Tuning a minibinder against a bacterial bS18 acetyltransferase

The starting design was an 81-residue minibinder that laid a series of beta strands and a loop against its target, the bacterial [ribosomal protein bS18]-alanine N-acetyltransferase.

Target sequence: MCEPAAVTIRPMETSDLDDVLLIEQASFPTPWKREHFLQEIHSHLSFPSVAVSHGAVIGYVCVMSLFEEAQIMDIAVAPGQRGRGVGDMLVEQAIAIAREKGAEQLVLEVRESNLAAIGLYERFGFVRYFVRKGYYEGKEDALLMEKVLR

Starting binder sequence: MVEASVEAAGLKIRLVKDGDIRKLYLNGKEVKEERGQILTAYAPDNKFVIAYISFKKGILRVAVEVIQDGEVISEIELEIQ

In silico complex, binder last:
Amino acid sequence: MCEPAAVTIRPMETSDLDDVLLIEQASFPTPWKREHFLQEIHSHLSFPSVAVSHGAVIGYVCVMSLFEEAQIMDIAVAPGQRGRGVGDMLVEQAIAIAREKGAEQLVLEVRESNLAAIGLYERFGFVRYFVRKGYYEGKEDALLMEKVLR
Amino acid sequence: MVEASVEAAGLKIRLVKDGDIRKLYLNGKEVKEERGQILTAYAPDNKFVIAYISFKKGILRVAVEVIQDGEVISEIELEIQ
């Protein structure tokens, strides 16, 4: 019996984008395009990371950080890889990046119906602070959540 | 209400902070409103703008990065007292 492969986190590279786009398209009704991920890779203010298992990208997080504020811009786990703690690892990576860059808070926006993601963020100490009405497709509210960093 | 304007990468960029709300204007048009200090928006000619505005202890801080076709083509940081 083979040992389960460890999941590792590393910076996103342009060679990852085919895998990233497949996950993005499976995860969101209005997915980011390749060009948006290229912007994240090339920006000096963005720090996109991938989760890798068996040489395959199985998740990613895109963090933007500037001065005292960091933001999770996008996060996803491949549908067949959920339930393995990958989402927790990606949120931990986002927090680590934000701390390394000297941010005082990490913020995000999430669909109010995405109870699993909200629960994940609450486990990591994010709290709700605002609601944007009709933010998603003019139909669904976004919850704005914030984690204060020590 | 505080604001600053910069010109970068052929764009007229205006950032406004009014209480807890921040707004980004590109070429005279409001393109984004946020409660956080970082605002992002697409601009013509495949440009992507990342902008920041804060006002703390009487100091207005503004930063802008413009990316075009996968390259950072402008970066500006201002501090105004």

At one end of the interface, the binder's Tyr42, Phe48, Glu65 and Ile67 met a target helix and the loop after it, from His36 to Leu45. In the middle, binder residues including Ile38, Ile50 and Tyr52 covered the target's stretch from Met64 to Glu69, which is partly hydrophobic and partly acidic. At the other end, the binder's Glu34 formed a salt bridge with target Arg132.

All structures and outcomes here came from computation, and none was measured in a laboratory. Each trial mutated the best design so far, called the template, and was judged against it.

Trial 1 made the mutation E65I. The binder's Glu65 had rested against target Ser43 and Leu45, hydrogen bonding to Ser43 and the backbone of His44. Predicted affinity fell sharply. The variant could not be placed reliably on the target, so its contacts were unknown. An isoleucine side chain cannot form hydrogen bonds, and a polar anchor had probably been lost.

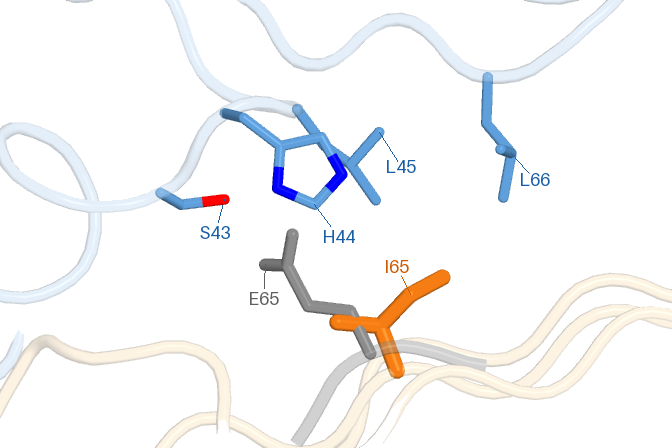
E65I beside target Ser43, His44 and Leu45, with the old side chain in gray, the new one in orange and target residues in blue. Each close-up shows one of several predicted models, with close polar atoms joined by dashes; the discussion ignores those that don't recur across predictions.

Trial 2 tested Y52R, replacing a tyrosine that lay against target Leu66, Phe67 and Glu68 and hydrogen bonded to Glu68. The mutation was predicted to impair binding greatly. Arginine touched target Leu66, Phe67 and Glu69 and bonded to the Leu66 backbone, while the binder's Gln37 and Tyr42 lost hydrogen bonds and its Ile38 and Ser54 gained them. Despite the acidic neighbors, a flat ring apparently suited this surface better than a flexible, positive side chain.

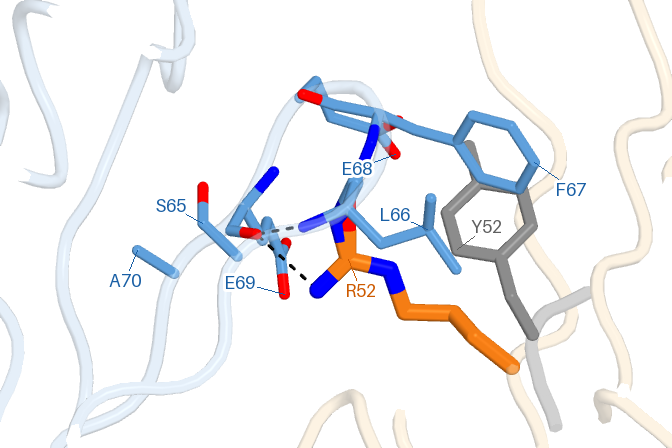
Y52R with target Leu66, Phe67, Glu68 and Glu69.

In trial 3, E65H exchanged the glutamate that bonded to target Ser43 and His44 for histidine. A large drop in predicted affinity followed. Histidine kept only the contact with target Leu45. Together with the isoleucine result, this suggested that the site needed glutamate's particular reach and ability to accept hydrogen bonds, and that polarity alone was insufficient.

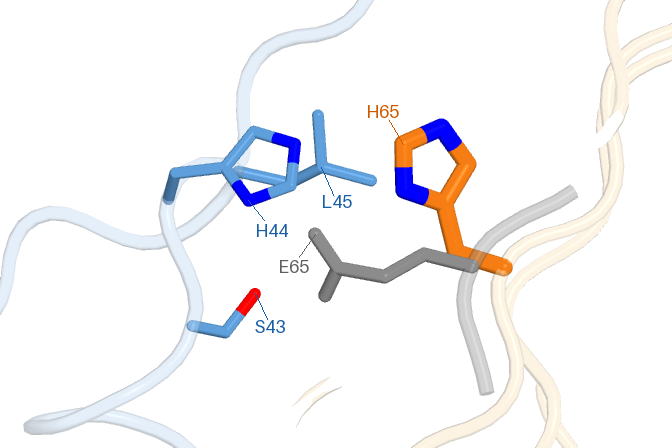
E65H with target Ser43, His44 and Leu45.

Trial 4 introduced S54A at a strand position where serine only grazed target Glu68. Predicted affinity fell. Alanine grazed the same residue, so the contacts did not explain the loss.

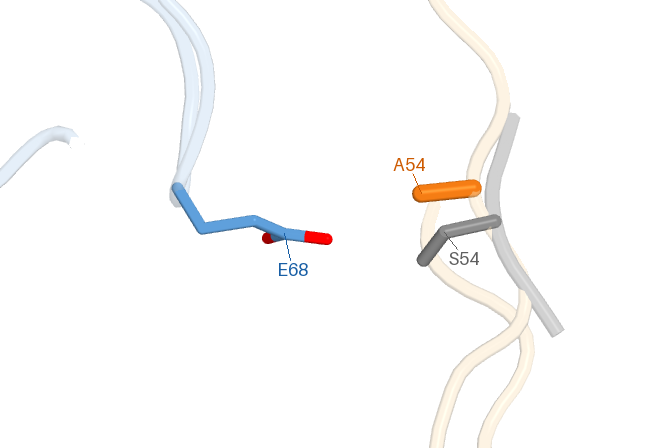
S54A next to target Glu68.

Trial 5, I50V, shortened an isoleucine seated against target Leu45 and Met64. This was predicted to impair binding. Valine still reached both residues, but with one carbon fewer it probably filled the hydrophobic space less snugly.

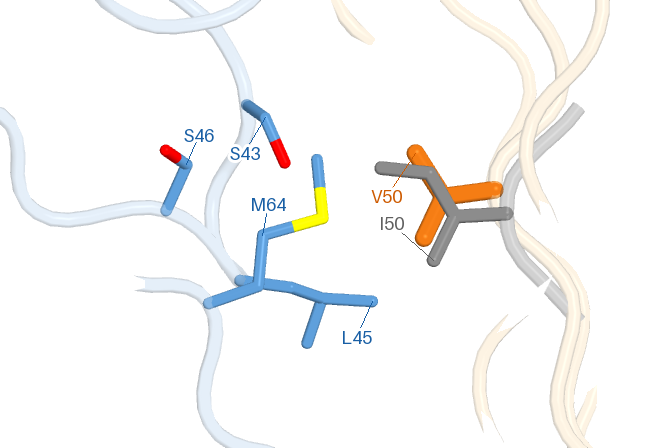
I50V with target Ser43, Leu45 and Met64.

Trial 6 combined R61V, E65I and E75H on neighboring strands. The binder's Arg61 had leaned on target Phe67, its Glu65 had bonded to target Ser43 and His44, and its Glu75 to that same histidine. Predicted affinity dropped steeply, and no dependable bound structure emerged. E65I had done as much alone, so the trial said little about the other two mutations.

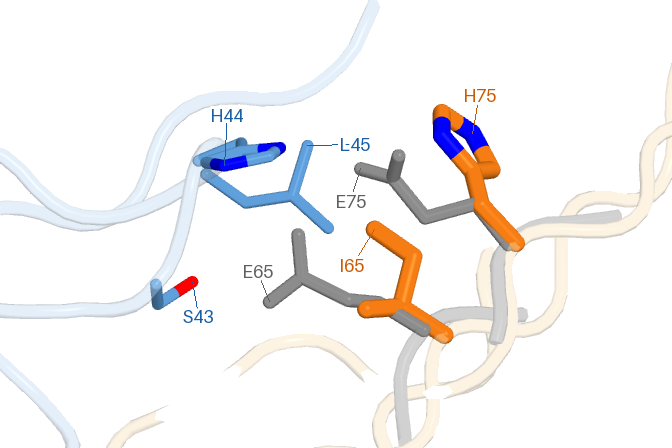
E65I and E75H, with the variant laid onto the template's pose, near target Ser43, His44 and Leu45.

Trial 7 brought together R35L, I38T and Y42D. The arginine had touched target Phe130, the isoleucine had contacted target Leu66 and made a backbone hydrogen bond to Glu69, and the tyrosine had bonded to target His36. The set lowered predicted affinity. Leucine lay against target Arg132, Tyr135 and Leu144, threonine met Met64, and aspartate hardly reached Gln39. The binder's Glu33 and Gln37 also lost hydrogen bonds. The loop region may have been unsettled, but no single mutation could be blamed.

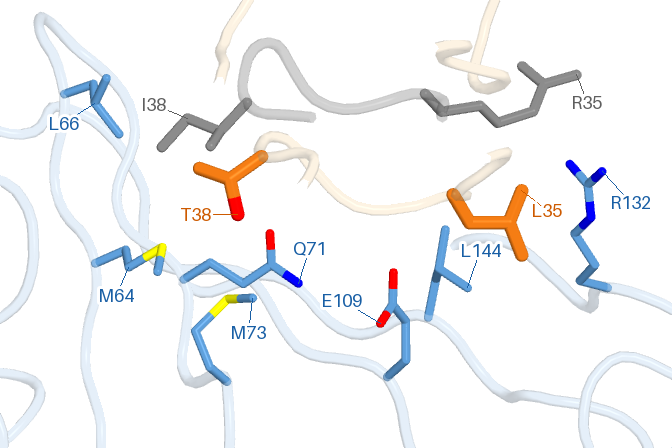
I38T and R35L with target Met64, Leu66, Arg132 and Leu144.

Trial 8 applied I38L to the isoleucine that met target Leu66 and Glu69. Predicted affinity was essentially unchanged, and the template stayed. Leucine contacted target Met64, Leu66 and Glu69, with a backbone hydrogen bond to Gln71. The binder's Gln37 lost its hydrogen bonds, while its Arg22 gained a salt bridge to target Glu68. Gains and losses seemed to cancel.

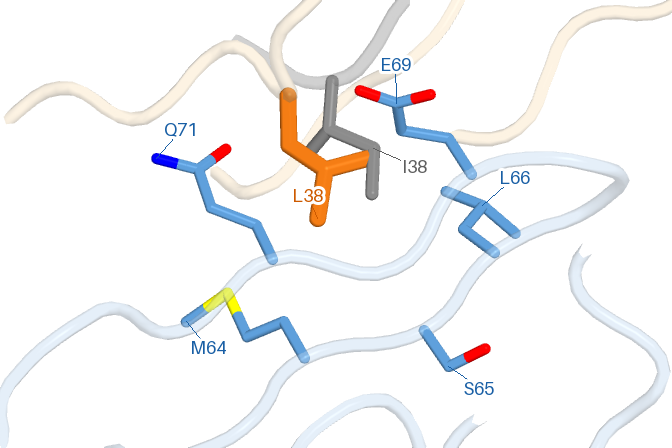
I38L with target Met64, Leu66, Glu69 and Gln71.

Trial 9 made G36F in the binder's loop, where glycine had only brushed target Glu69. Predicted affinity rose. The ring settled against target Gln71, Val107, Leu108, Glu109 and Leu144, and the binder's Ile38 gained a backbone hydrogen bond to target Gln71. Phenylalanine probably helped by covering a partly hydrophobic patch of strands that glycine, having no side chain, left bare. This variant became the template.

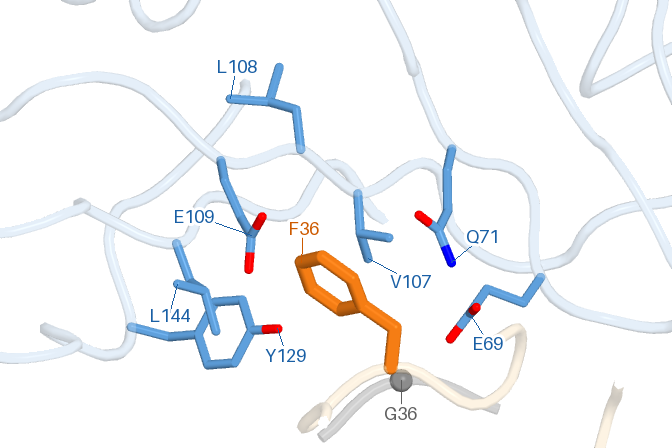
G36F with target Gln71, Val107, Leu108, Glu109 and Leu144.

Trial 10 tested Q37A, R61K and I67L. In the template, the loop glutamine bonded to target Glu68 and Glu69, the arginine touched Phe67, and the isoleucine touched Ser43. The combination was predicted to improve binding. Alanine kept the backbone hydrogen bond to target Glu69, lysine added a salt bridge to Glu68, and leucine spread across Gln39, His42 and Ser43. The binder's Ser54 gained a hydrogen bond to target Glu68 and its Lys56 paired with target Glu104, although its Ile38 lost its backbone bonds and its contact with target Leu66. Better charge pairing or broader helix contact could have contributed, but neither was isolated. All three mutations joined G36F in the template.

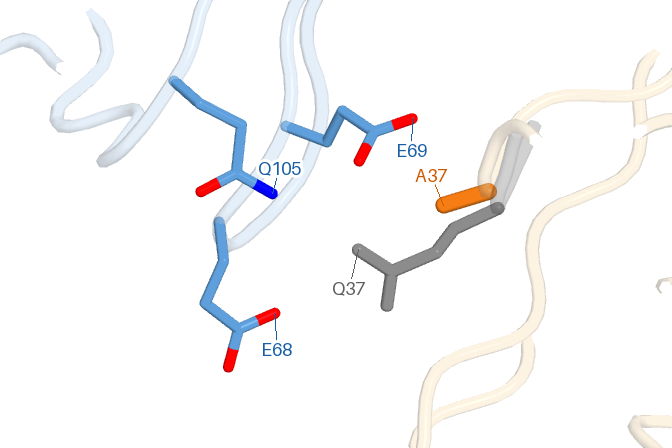
Q37A with target Glu68, Glu69 and Gln105.

Trial 11 combined F36G, F48K and E65R. The binder's Phe36 had covered the patch around target Val107, its Phe48 had lain on target His36 and Gln39, and its Glu65 had held the target's Ser43 loop. Predicted affinity plunged, and the variant had no trustworthy placement. Undoing G36F and replacing the sensitive glutamate were both plausible causes, leaving the effect of F48K unknown.

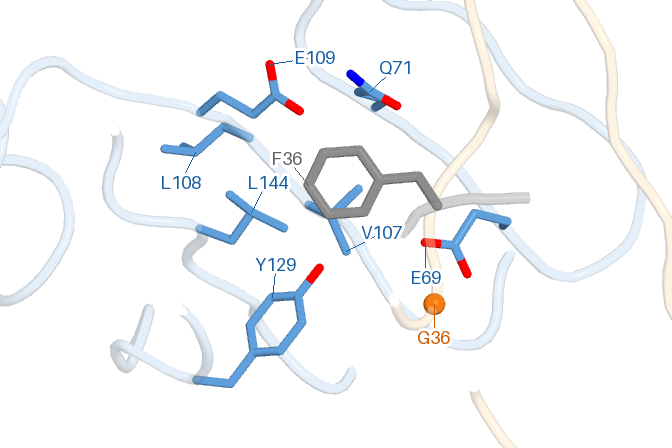
F36G with target Gln71, Val107, Leu108, Tyr129 and Leu144.

In trial 12, I38V trimmed an isoleucine that by now rested on target Met64. Predicted affinity declined. Valine touched target Gln71 and Met73 instead. The binder's Tyr52 traded a hydrogen bond to target Glu68 for bonds to the target backbone, and the binder's Lys61 lost its salt bridge. Since leucine had been tolerated on an earlier template, side-chain size may have mattered more here than branching.

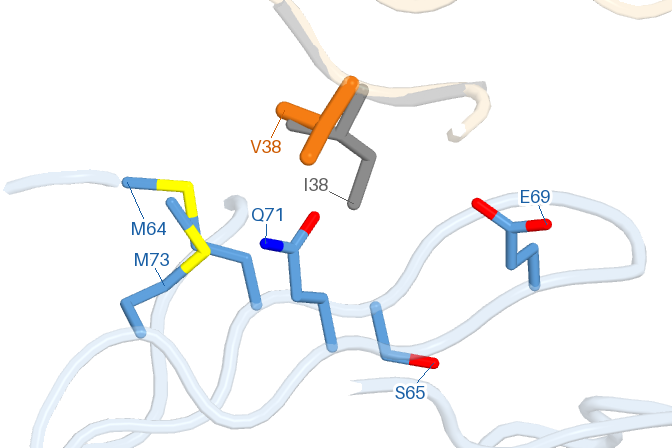
I38V with target Met64, Gln71 and Met73.

Trial 13 made F48S, I50F and E75Q. The original side chains had contacted, respectively, target His36 and Gln39, target Leu45 and Met64, and target His44. Binding was predicted to be severely impaired. Serine hydrogen bonded to target Gln39, the new phenylalanine touched Ser43 and Met64 but not Leu45, and glutamine preserved the His44 contacts. The binder's Thr40 also left target Met64. Removing one ring and crowding in another seemed likelier causes than E75Q, though the trial could not separate them.

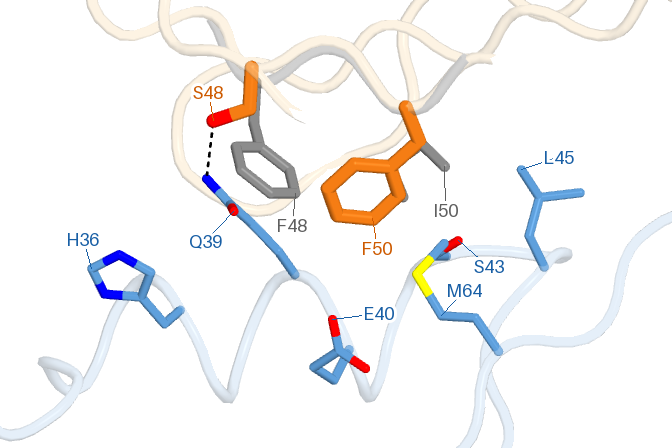
I50F and F48S with target His36, Gln39, Ser43, Leu45 and Met64.

Trial 14 introduced Y42D, I50T and Y52Q. The binder's Tyr42 had bonded to target His36 and Gln39, its Ile50 had sat on target Leu45 and Met64, and its Tyr52 had covered target Leu66 and Phe67 while bonding to Glu68. Predicted affinity fell far below the template's. Aspartate made no lasting contact, threonine kept isoleucine's partners, and glutamine stayed on target Leu66 and Phe67 but bonded to Glu69. Contacts around the binder's loop shifted too. Together, the smaller, more polar side chains probably buried less hydrophobic surface.

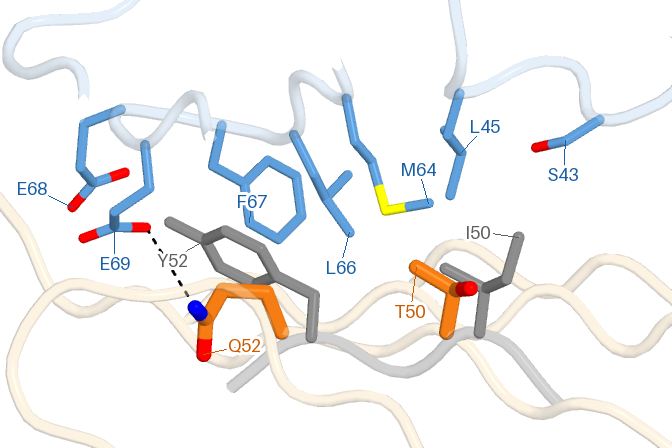
Y52Q and I50T with target Leu45, Met64, Leu66, Phe67 and Glu69.

Trial 15 joined I50V, Y52E and E77T. The isoleucine had touched target Leu45 and Met64, the tyrosine Leu66 through Glu68, and the glutamate Phe67. These mutations were predicted to impair binding heavily. Valine and the new glutamate kept their hydrophobic neighbors, but threonine scarcely reached target Phe67, and target Glu68 lost its bonds to binder positions 52 and 61. I50V had already been costly alone, and a negative charge near the target's Glu68 and Glu69 plausibly added repulsion.

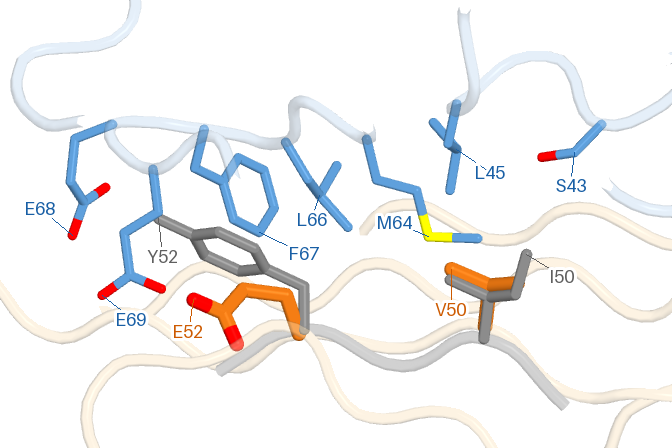
Y52E and I50V with target Leu45, Met64, Phe67, Glu68 and Glu69.

Trial 16 tested F36L, replacing the ring that lay on target Gln71, Val107, Leu108, Glu109, Tyr129 and Leu144. Predicted affinity held about level, and the template was retained. Leucine reached all of those residues except Tyr129, while nearby backbone hydrogen bonds rearranged. The patch seemed to need hydrophobic bulk without requiring an aromatic ring.

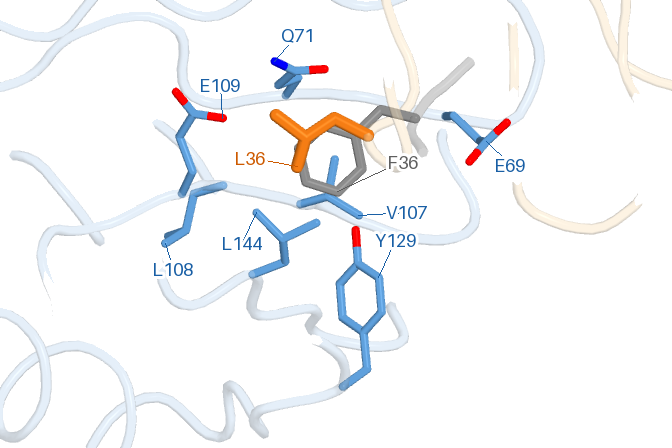
F36L with target Gln71, Val107, Leu108, Tyr129 and Leu144.

The best design overall came from trial 10 and carried G36F, Q37A, R61K and I67L. Its predicted affinity was far above that of the starting design, and its interface was modelled with confidence.

Final binder sequence: MVEASVEAAGLKIRLVKDGDIRKLYLNGKEVKEERFAILTAYAPDNKFVIAYISFKKGILKVAVEVLQDGEVISEIELEIQ

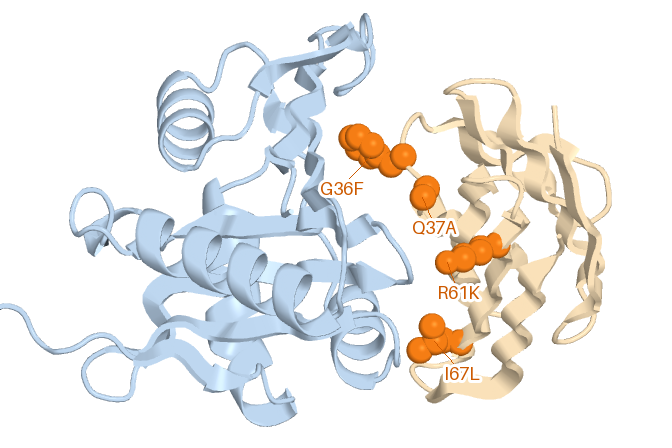
The whole final complex, with the target in pale blue, the binder in pale orange and the side chains that differ from the start as orange spheres.

For this target, the predictions favored a bulky hydrophobic residue, phenylalanine or leucine, at binder position 36 to cover target Val107, Leu108 and Leu144. They favored glutamate at binder position 65 to hydrogen bond with target Ser43 and His44, tyrosine at 52 over target Leu66 to Glu68, isoleucine at 50 against target Leu45 and Met64, isoleucine or leucine at 38, and serine over alanine at 54. The binder's Ala37, Lys61 and Leu67 were favored as a group, and support for keeping its Tyr42 and Phe48 on the target helix likewise came only from combined mutations. The predictions argued against leaving binder position 36 as glycine, shortening the hydrophobic side chains at 38 and 50, putting a charged residue at 52, or giving up the glutamate at 65.